# Fitting a minibinder to the bacterial phosphocarrier protein HPr

A phenylalanine projects from a helix on this bacterial HPr family protein, flanked by other greasy side chains and by a polar edge of serines and lysines. Our 93-residue helical minibinder is modelled against this patch. All structures and binding outcomes here are computed; none comes from an experiment.

Target sequence: MVRFEFLIKDPAGLLPEAAGKLVKEAIHCTSKVRIRKGEKSGDAKLIFHVLSLSAKAGDTLELLVEGEKEQEEAARLKEFAEANM

Starting binder: GNHLKAKFAELSGLYEPIKELVKKALEAHSVKELEEIIKEFVKKNRPKMSAKELVEAFLEVMKEEGYEEEAEAMKENYFPLLVKLVEKAYAAQ

The predicted pose of the binder on its target:
Amino acid sequence: MVRFEFLIKDPAGLLPEAAGKLVKEAIHCTSKVRIRKGEKSGDAKLIFHVLSLSAKAGDTLELLVEGEKEQEEAARLKEFAEANM
Amino acid sequence: GNHLKAKFAELSGLYEPIKELVKKALEAHSVKELEEIIKEFVKKNRPKMSAKELVEAFLEVMKEEGYEEEAEAMKENYFPLLVKLVEKAYAAQ
Repeated sequence: MVRFEFLIKDPAGLLPEAAGKLVKEAIHCTSKVRIRKGEKSGDAKLIFHVLSLSAKAGDTLELLVEGEKEQEEAARLKEFAEANM
Repeated sequence: GNHLKAKFAELSGLYEPIKELVKKALEAHSVKELEEIIKEFVKKNRPKMSAKELVEAFLEVMKEEGYEEEAEAMKENYFPLLVKLVEKAYAAQ
């Protein structure tokens, strides 16, 4: 299992369009991808789970990637999140 | 509880259809998929309530089915989005 954190930089927080892009990237992973904010967690491949975290500007989210390609897929997700969140 | 189910029964007998809508929404992968799920619900059930009222009913059923924290988050942060999706579904009829 590979995990990493990223900061929500957008002043408006995690908008539905950004959440949708993150979910789309997660769906393309063969690994299980979970997303977490503090004690709240969900499946990063499911839009309602991501939106329900209610991530705001300045929040730190954690992605947890587990599968055969977890190293490669976690690196790709991290690069995406840092560039787009 | 039972009081919320009785309320929805009086409002159109839509509790079970809305419960199924909640299940499908929780499994959706995108906002576009949510829109399609809502369109199918509206086409099949032809609810006689405003878009705002349907969203409120959706969130209450979501709470009753054990997703209270998720429902509160969606209400606080995305209520206008949900209303817009239902409005689009109504307009597509």

The phenylalanine is the target's F48, initially surrounded by binder residues A25, L26, L34, F58, M62 and M74. The binder's fifth helix runs past target P16, L51, S52 and S54, while the loop after its second helix meets target I27, K45 and I47. In each round, a script makes replacements in the template, meaning the best binder so far.

## Round 1: H29R/L81F

Binder H29, in the loop, rests on target I27 and hydrogen-bonds to the backbone of target K45. Binder L81, in helix 5, touches target P16. Together the replacements are expected to enhance affinity greatly, and both enter the template.

R29 keeps the I27 contact without the hydrogen bond, F81 stays on P16, and binder L82 now reaches target F48. Aromatic rings stack well against proline, which may help, but the two contributions cannot be separated.

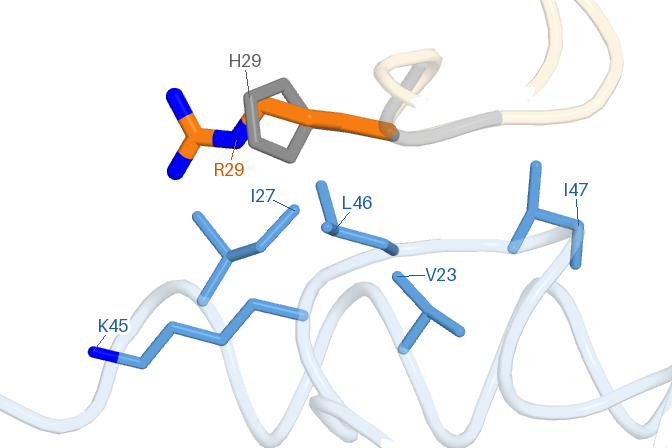
H29R near target I27 and K45, with the old side chain gray, the new one orange and target residues blue. Only one of the repeated predictions is pictured each time, with dashes for its possible hydrogen bonds; some don't hold up in repeat predictions, and the text doesn't count them.

## Round 2: E27Y/A73K

Binder E27 only grazes target L46, and binder A73 sits against target S52. This pair is expected to reduce affinity sharply, so the template stands.

Y27 settles on L46, and binder E69 gains a salt bridge to target K40. However, K73, now touching target S52 and S54, brings its own positive charge close to K40. Repulsion or crowding there may outweigh the added contacts.

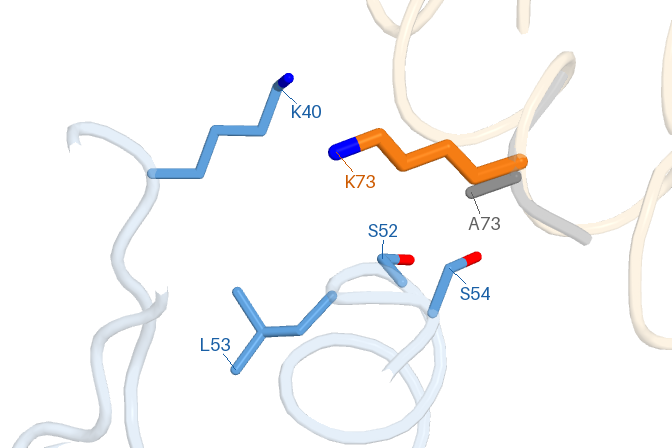
A73K with target K40, S52 and S54.

## Round 3: A28L/E70L/M74A

Binder A28 shares a backbone hydrogen bond with target I47, E70 touches target S52, and M74 covers target F48 and L51. A large reduction in affinity is expected, and the trio is dropped.

The backbone bond survives, but L70 hardly reaches S52 and A74 loses L51. Shrinking methionine to alanine plausibly leaves a hollow in the hydrophobic center, although the other replacements may share the blame.

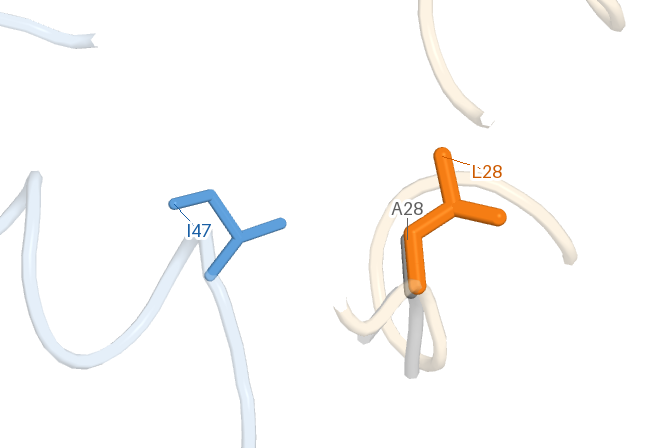
A28L beside target I47.

## Round 4: L34I

Binder L34, in helix 3, lies against target I47 and F48. Expected affinity is essentially unchanged, and leucine stays.

Isoleucine touches the same two residues. With equal size and similar greasiness, it seems able to do the same job despite its different branching.

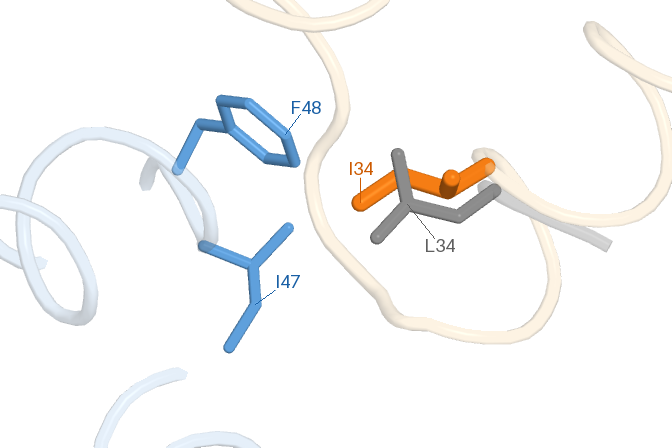
L34I with target I47 and F48.

## Round 5: M74Y

Here the methionine covering target F48 and L51 is replaced on its own. Tyrosine is expected to reduce affinity severely and is not kept.

Y74 holds both contacts, adds target S52 and hydrogen-bonds to the F48 backbone. Yet binder M62 loses F48, and binder A73 loses S52. The rigid ring probably displaces its neighbors where a flexible methionine fits among them.

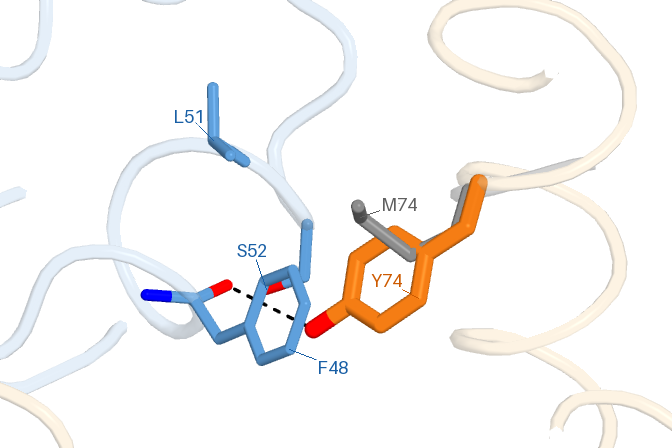
M74Y among target F48, L51 and S52.

## Round 6: R29I

The template's R29 leans on target I27. With isoleucine in its place, affinity is expected to fall steeply, so arginine remains.

I29 still touches I27, and the contacts do not explain the loss. One possibility is that this loop prefers a long, polar-tipped side chain to one branched near the backbone.

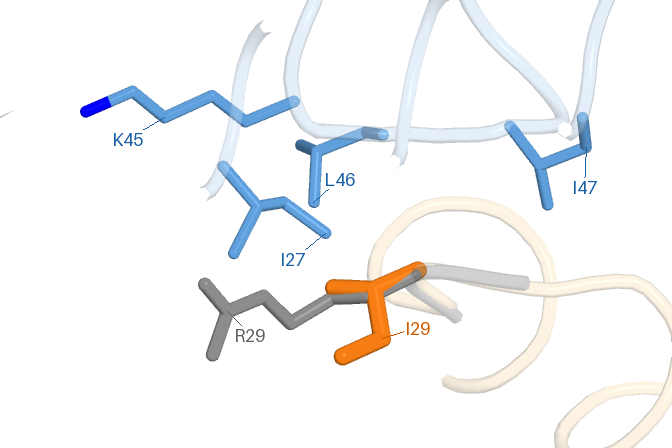
R29I near target I27, K45 and I47.

## Round 7: E27M/F58D/L82G

Binder E27 brushes target L46, while binder F58 and L82 both touch target F48. The combination is expected to reduce affinity greatly and is discarded.

M27 gains a firmer contact with L46, but D58, G82 and the unchanged binder L34 all lose F48. Stripping the pocket around that ring is the likely cost, and a charged aspartate may also unsettle the binder's core.

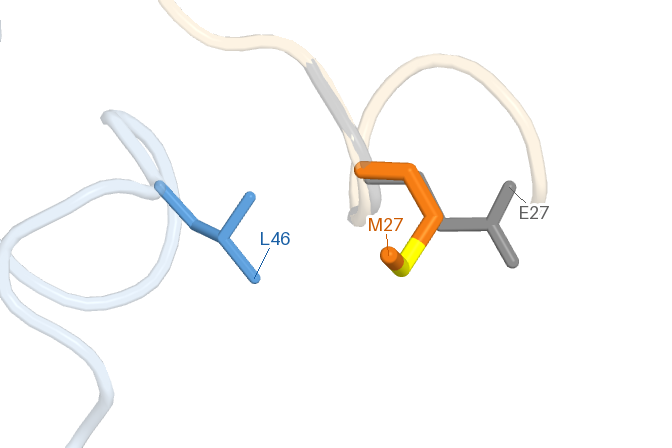
E27M next to target L46.

## Round 8: H3Y/A73G/Y78H

Binder H3 has no lasting target contact, and A73 rests on target S52. Binder Y78 touches target P16 and L51 and hydrogen-bonds to the backbone of target L14. These replacements are expected to enhance affinity, and all three join the template.

H78 keeps P16 and L51 but bonds to the L51 backbone instead. G73 only skims the target, and Y3 stays clear. Binder M74 gains target S52, and binder N77 bonds to the backbone of target S54. Smaller residues may let helix 5 seat better, though no replacement is tested alone.

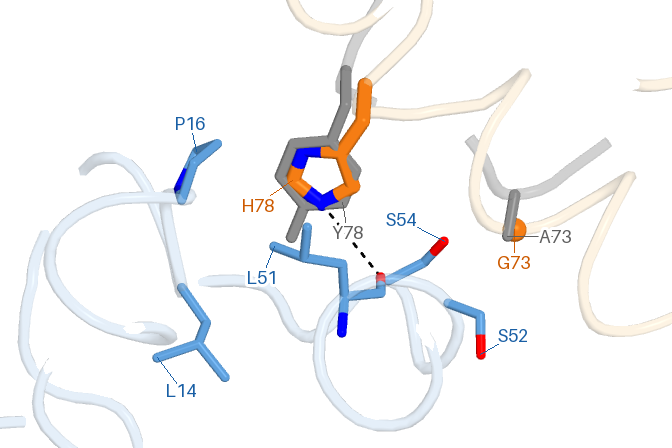
Y78H and A73G with target P16, L51, S52 and S54.

## Round 9: N77K

Binder N77 touches target S54 and hydrogen-bonds to its backbone. Lysine here is expected to enhance affinity, and it is carried forward.

K77 extends along target G13, L14, S54 and A55 to hydrogen-bond with the backbone of target A12. Reach is the likely advantage: the long carbon chain lies across the loops while the amine finds a carbonyl oxygen.

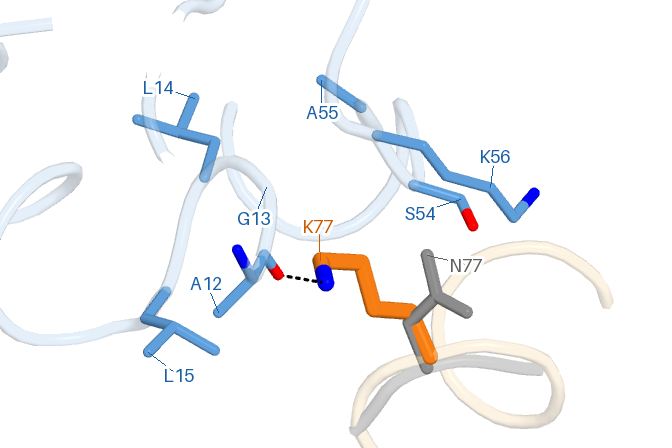
N77K with target A12, G13, L14, S54 and A55.

## Round 10: L26Y/E27W/F58H

Binder L26 hydrogen-bonds through its backbone to target H49, E27 grazes target L46, and F58 meets target F48. Affinity is expected to drop, leaving the template as it is.

Y26 keeps the bond and leans on H49, and W27 lies on L46, but H58 scarcely touches F48. Added contact at the rim apparently cannot make up for a smaller, more polar ring in the pocket.

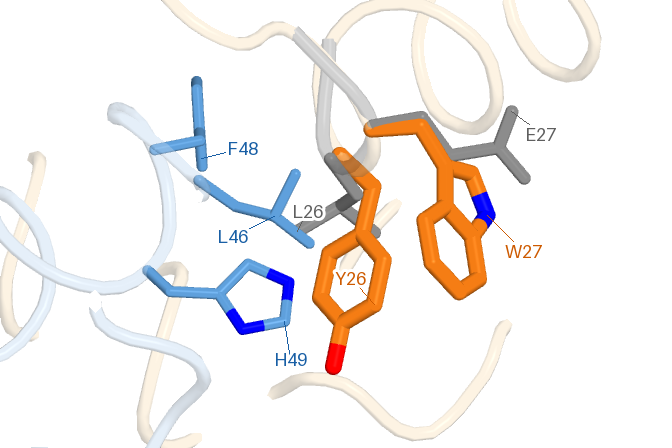
L26Y and E27W near target L46, F48 and H49.

## Round 11: K39A

Binder K39, in helix 3, makes no steady contact with the target. No real change in affinity is expected, and lysine is retained.

A39 also stays away, which probably explains the indifference. Binder L26 picks up target F48 without evident benefit.

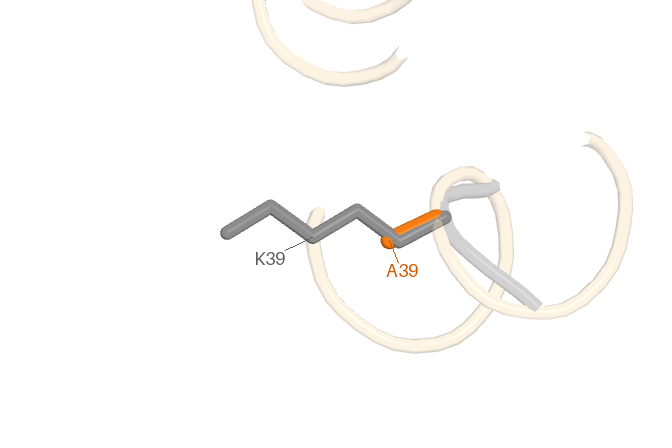
K39A, with no target residue close enough to draw.

## Round 12: L26I/E27I/H78Y

Binder L26 has its backbone bond to target H49, and E27 skims target L46. Binder H78 touches target P16 and L51 and bonds to the L51 backbone. The set is expected to reduce affinity and is left behind.

I26 adds contact with target F48 and H49, while I27 remains marginal. Y78 trades the L51 bond for the earlier one to target L14. This agrees with round 8 in hinting that histidine suits position 78, although both comparisons involve other replacements.

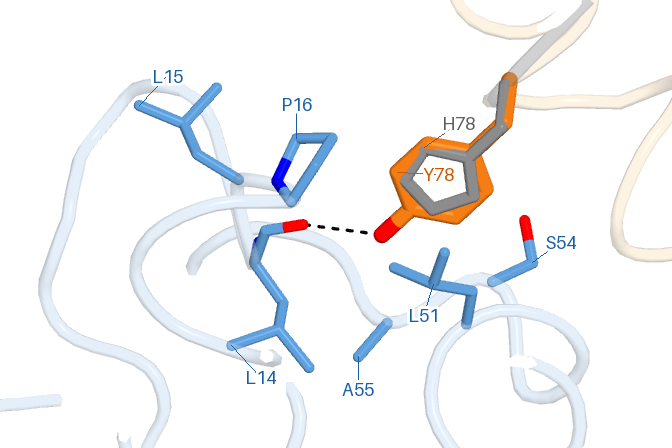
H78Y with target L14, P16 and L51.

## Round 13: V31T/L34Q/M62F

Binder V31 now touches target I47, L34 spans target I47 and F48, and M62 meets F48. Affinity is expected to suffer badly, so none is adopted.

T31 nearly loses I47, Q34 loses F48, and F62 holds on to F48. Further off, binder K77 slips from target G13 and A55. Polar groups are probably poor partners for this greasy patch, and the bulkier F62 may also shift the fit.

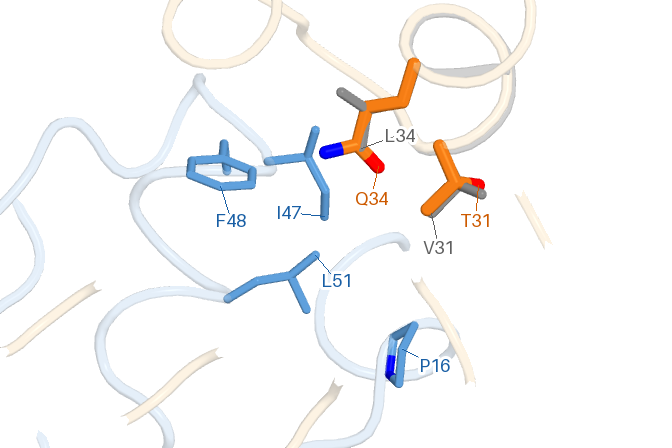
L34Q and V31T near target I47 and F48.

## Round 14: A28F/M74V/F81W

Binder A28 makes the backbone bond to target I47, M74 touches target F48, L51 and S52, and F81 covers target P16 and L51. These replacements are expected to reduce affinity by a wide margin, and the template holds.

All three keep their partners, though binder L34 loses I47, so contacts explain little. Valine may fill methionine's space poorly and is less comfortable in a helix, but either new ring could also be responsible.

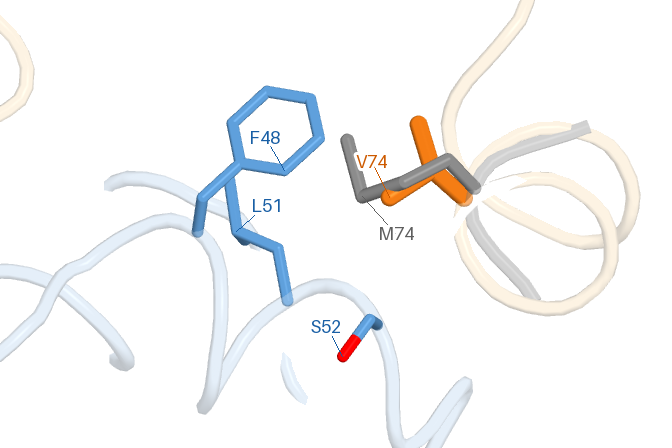
M74V with target F48, L51 and S52.

## Round 15: K48N

The binder's K48 lies in a loop with no regular target contact. Expected affinity stays about level, and the replacement is not taken up.

N48 likewise touches nothing on the target, so exchanging these polar residues seems to matter little.

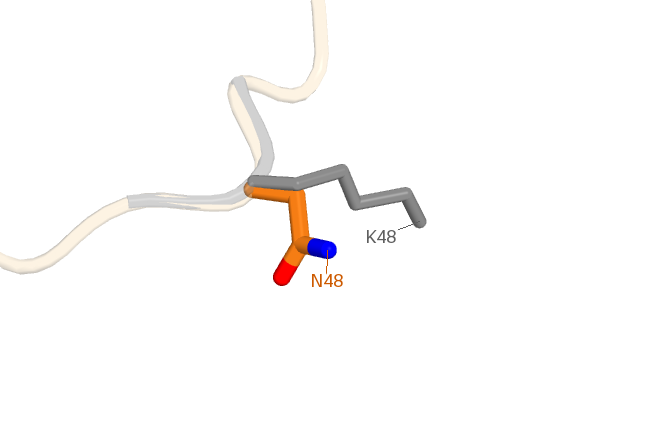
K48N, with no target residue within drawing range.

## Round 16: F8L/I18L/I37A

Binder F8, I18 and I37 belong to the first three helices, all off the interface. Affinity is expected to hold steady, and the template is unchanged.

The new residues make no target contacts either. Binder L34 loses target I47, which the interface appears to tolerate.

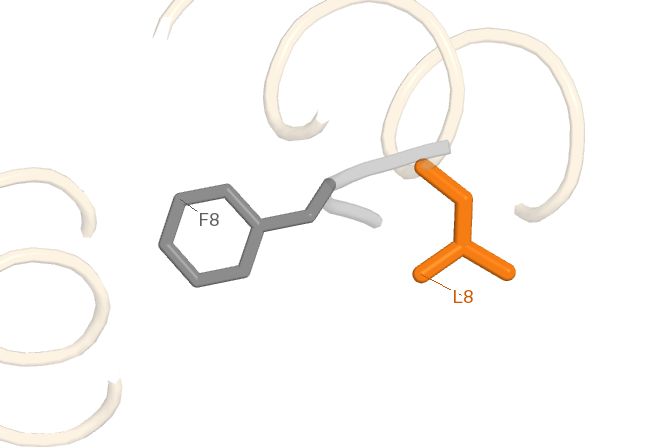
F8L, with no target residue near enough to show.

## Round 17: S12L/K23R/V86A

Binder S12, K23 and V86 have no stable partners on the target. Replacing them is expected to leave affinity much as it is, so the originals stay.

All three positions remain out of contact. Binder V31 gains target P16, apparently too minor an addition to matter.

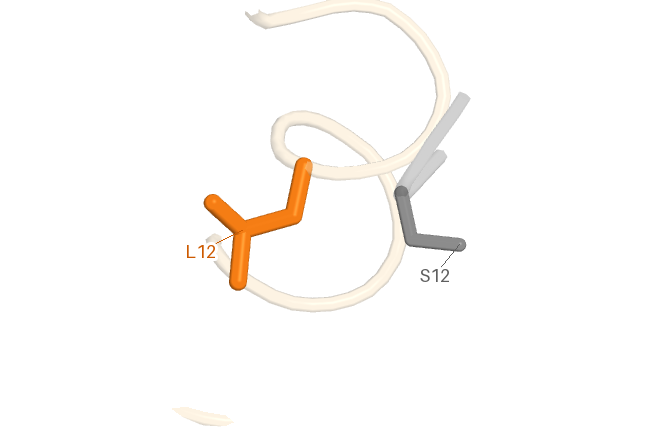
S12L, with no target residue nearby to draw.

## Round 18: V55A/E60D/P80G

Binder V55 and E60 in helix 4, and P80 in helix 5, do not engage the target. The expected effect on affinity is negligible, and the template persists.

None forms a new contact. Binder L26 gains target F48 while binder H78 loses its bond to target L51, cautioning against crediting that bond alone for round 8.

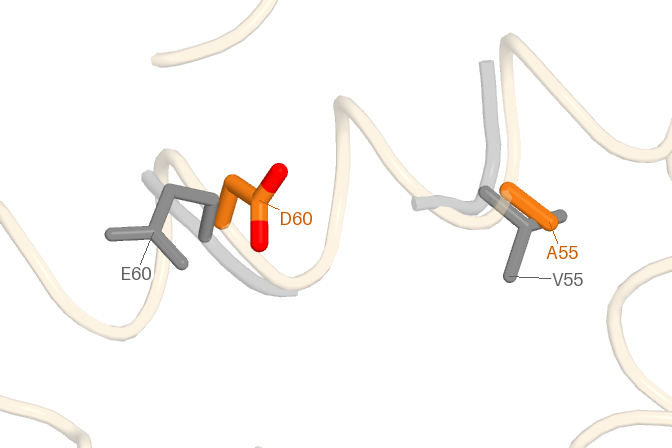
V55A and E60D, with no target residue close enough to appear.

## Round 19: L34F/E70N

Binder L34 touches target I47 and F48, and binder E70 rests on target S52. Expected affinity neither rises nor falls appreciably, so neither replacement is kept.

F34 retains only F48. N70 adds hydrogen bonds to S52, while binder L26 loses its bond to target H49 and binder M74 loses S52. The gains and losses may simply cancel.

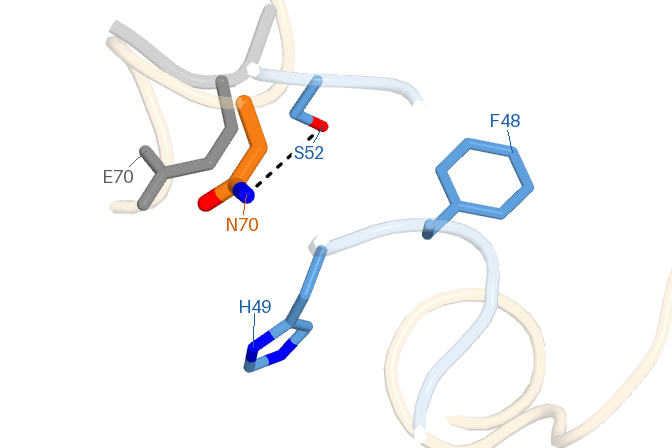
E70N with target F48, H49 and S52.

## What the target wants

The best design is the template from round 9, carrying H3Y/H29R/A73G/N77K/Y78H/L81F. Its interface is predicted with confidence, and it is expected to have far higher affinity than the starting binder.

Final binder: GNYLKAKFAELSGLYEPIKELVKKALEARSVKELEEIIKEFVKKNRPKMSAKELVEAFLEVMKEEGYEEEAEGMKEKHFPFLVKLVEKAYAAQ

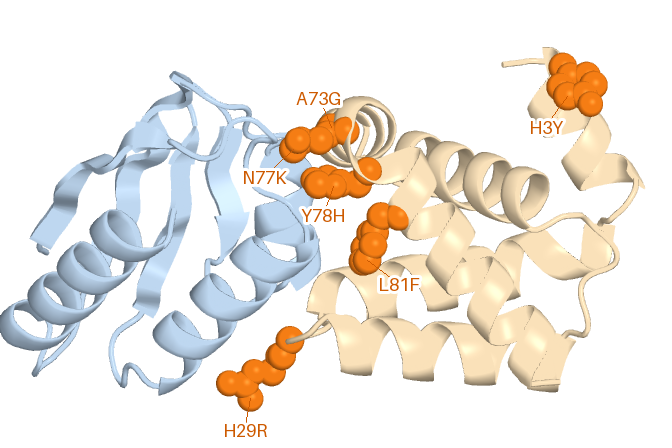
The final complex, with the target pale blue, the binder pale orange and side chains that differ from the start as orange spheres.

The predictions favor a hydrophobic pocket for target F48 and neighboring I47, built from binder A25, V31, L34, F58, M62 and M74. Position 34 accepts isoleucine and, alongside E70N, phenylalanine. Position 74 does best with flexible methionine. In the binder's loop, A28 supplies a backbone bond to target I47, and arginine at 29 is strongly preferred over isoleucine.

Along binder helix 5, the predictions favor a long lysine at 77 reaching the target A12 backbone. They also support, with less certain individual credit, a small residue at 73 and histidine at 78 with phenylalanine at 81 over target P16 and L51. Binder E76 adds a hydrogen bond to target S54 and a salt bridge to target K56.

They argue against polar residues in the F48 pocket, tyrosine or short side chains at 74, and positive charge near target K40, though most of these warnings rest on combined replacements. Every design that makes binder E27 more hydrophobic also has lower expected affinity, always with other changes present. Replacements confined to positions away from the interface make little predicted difference.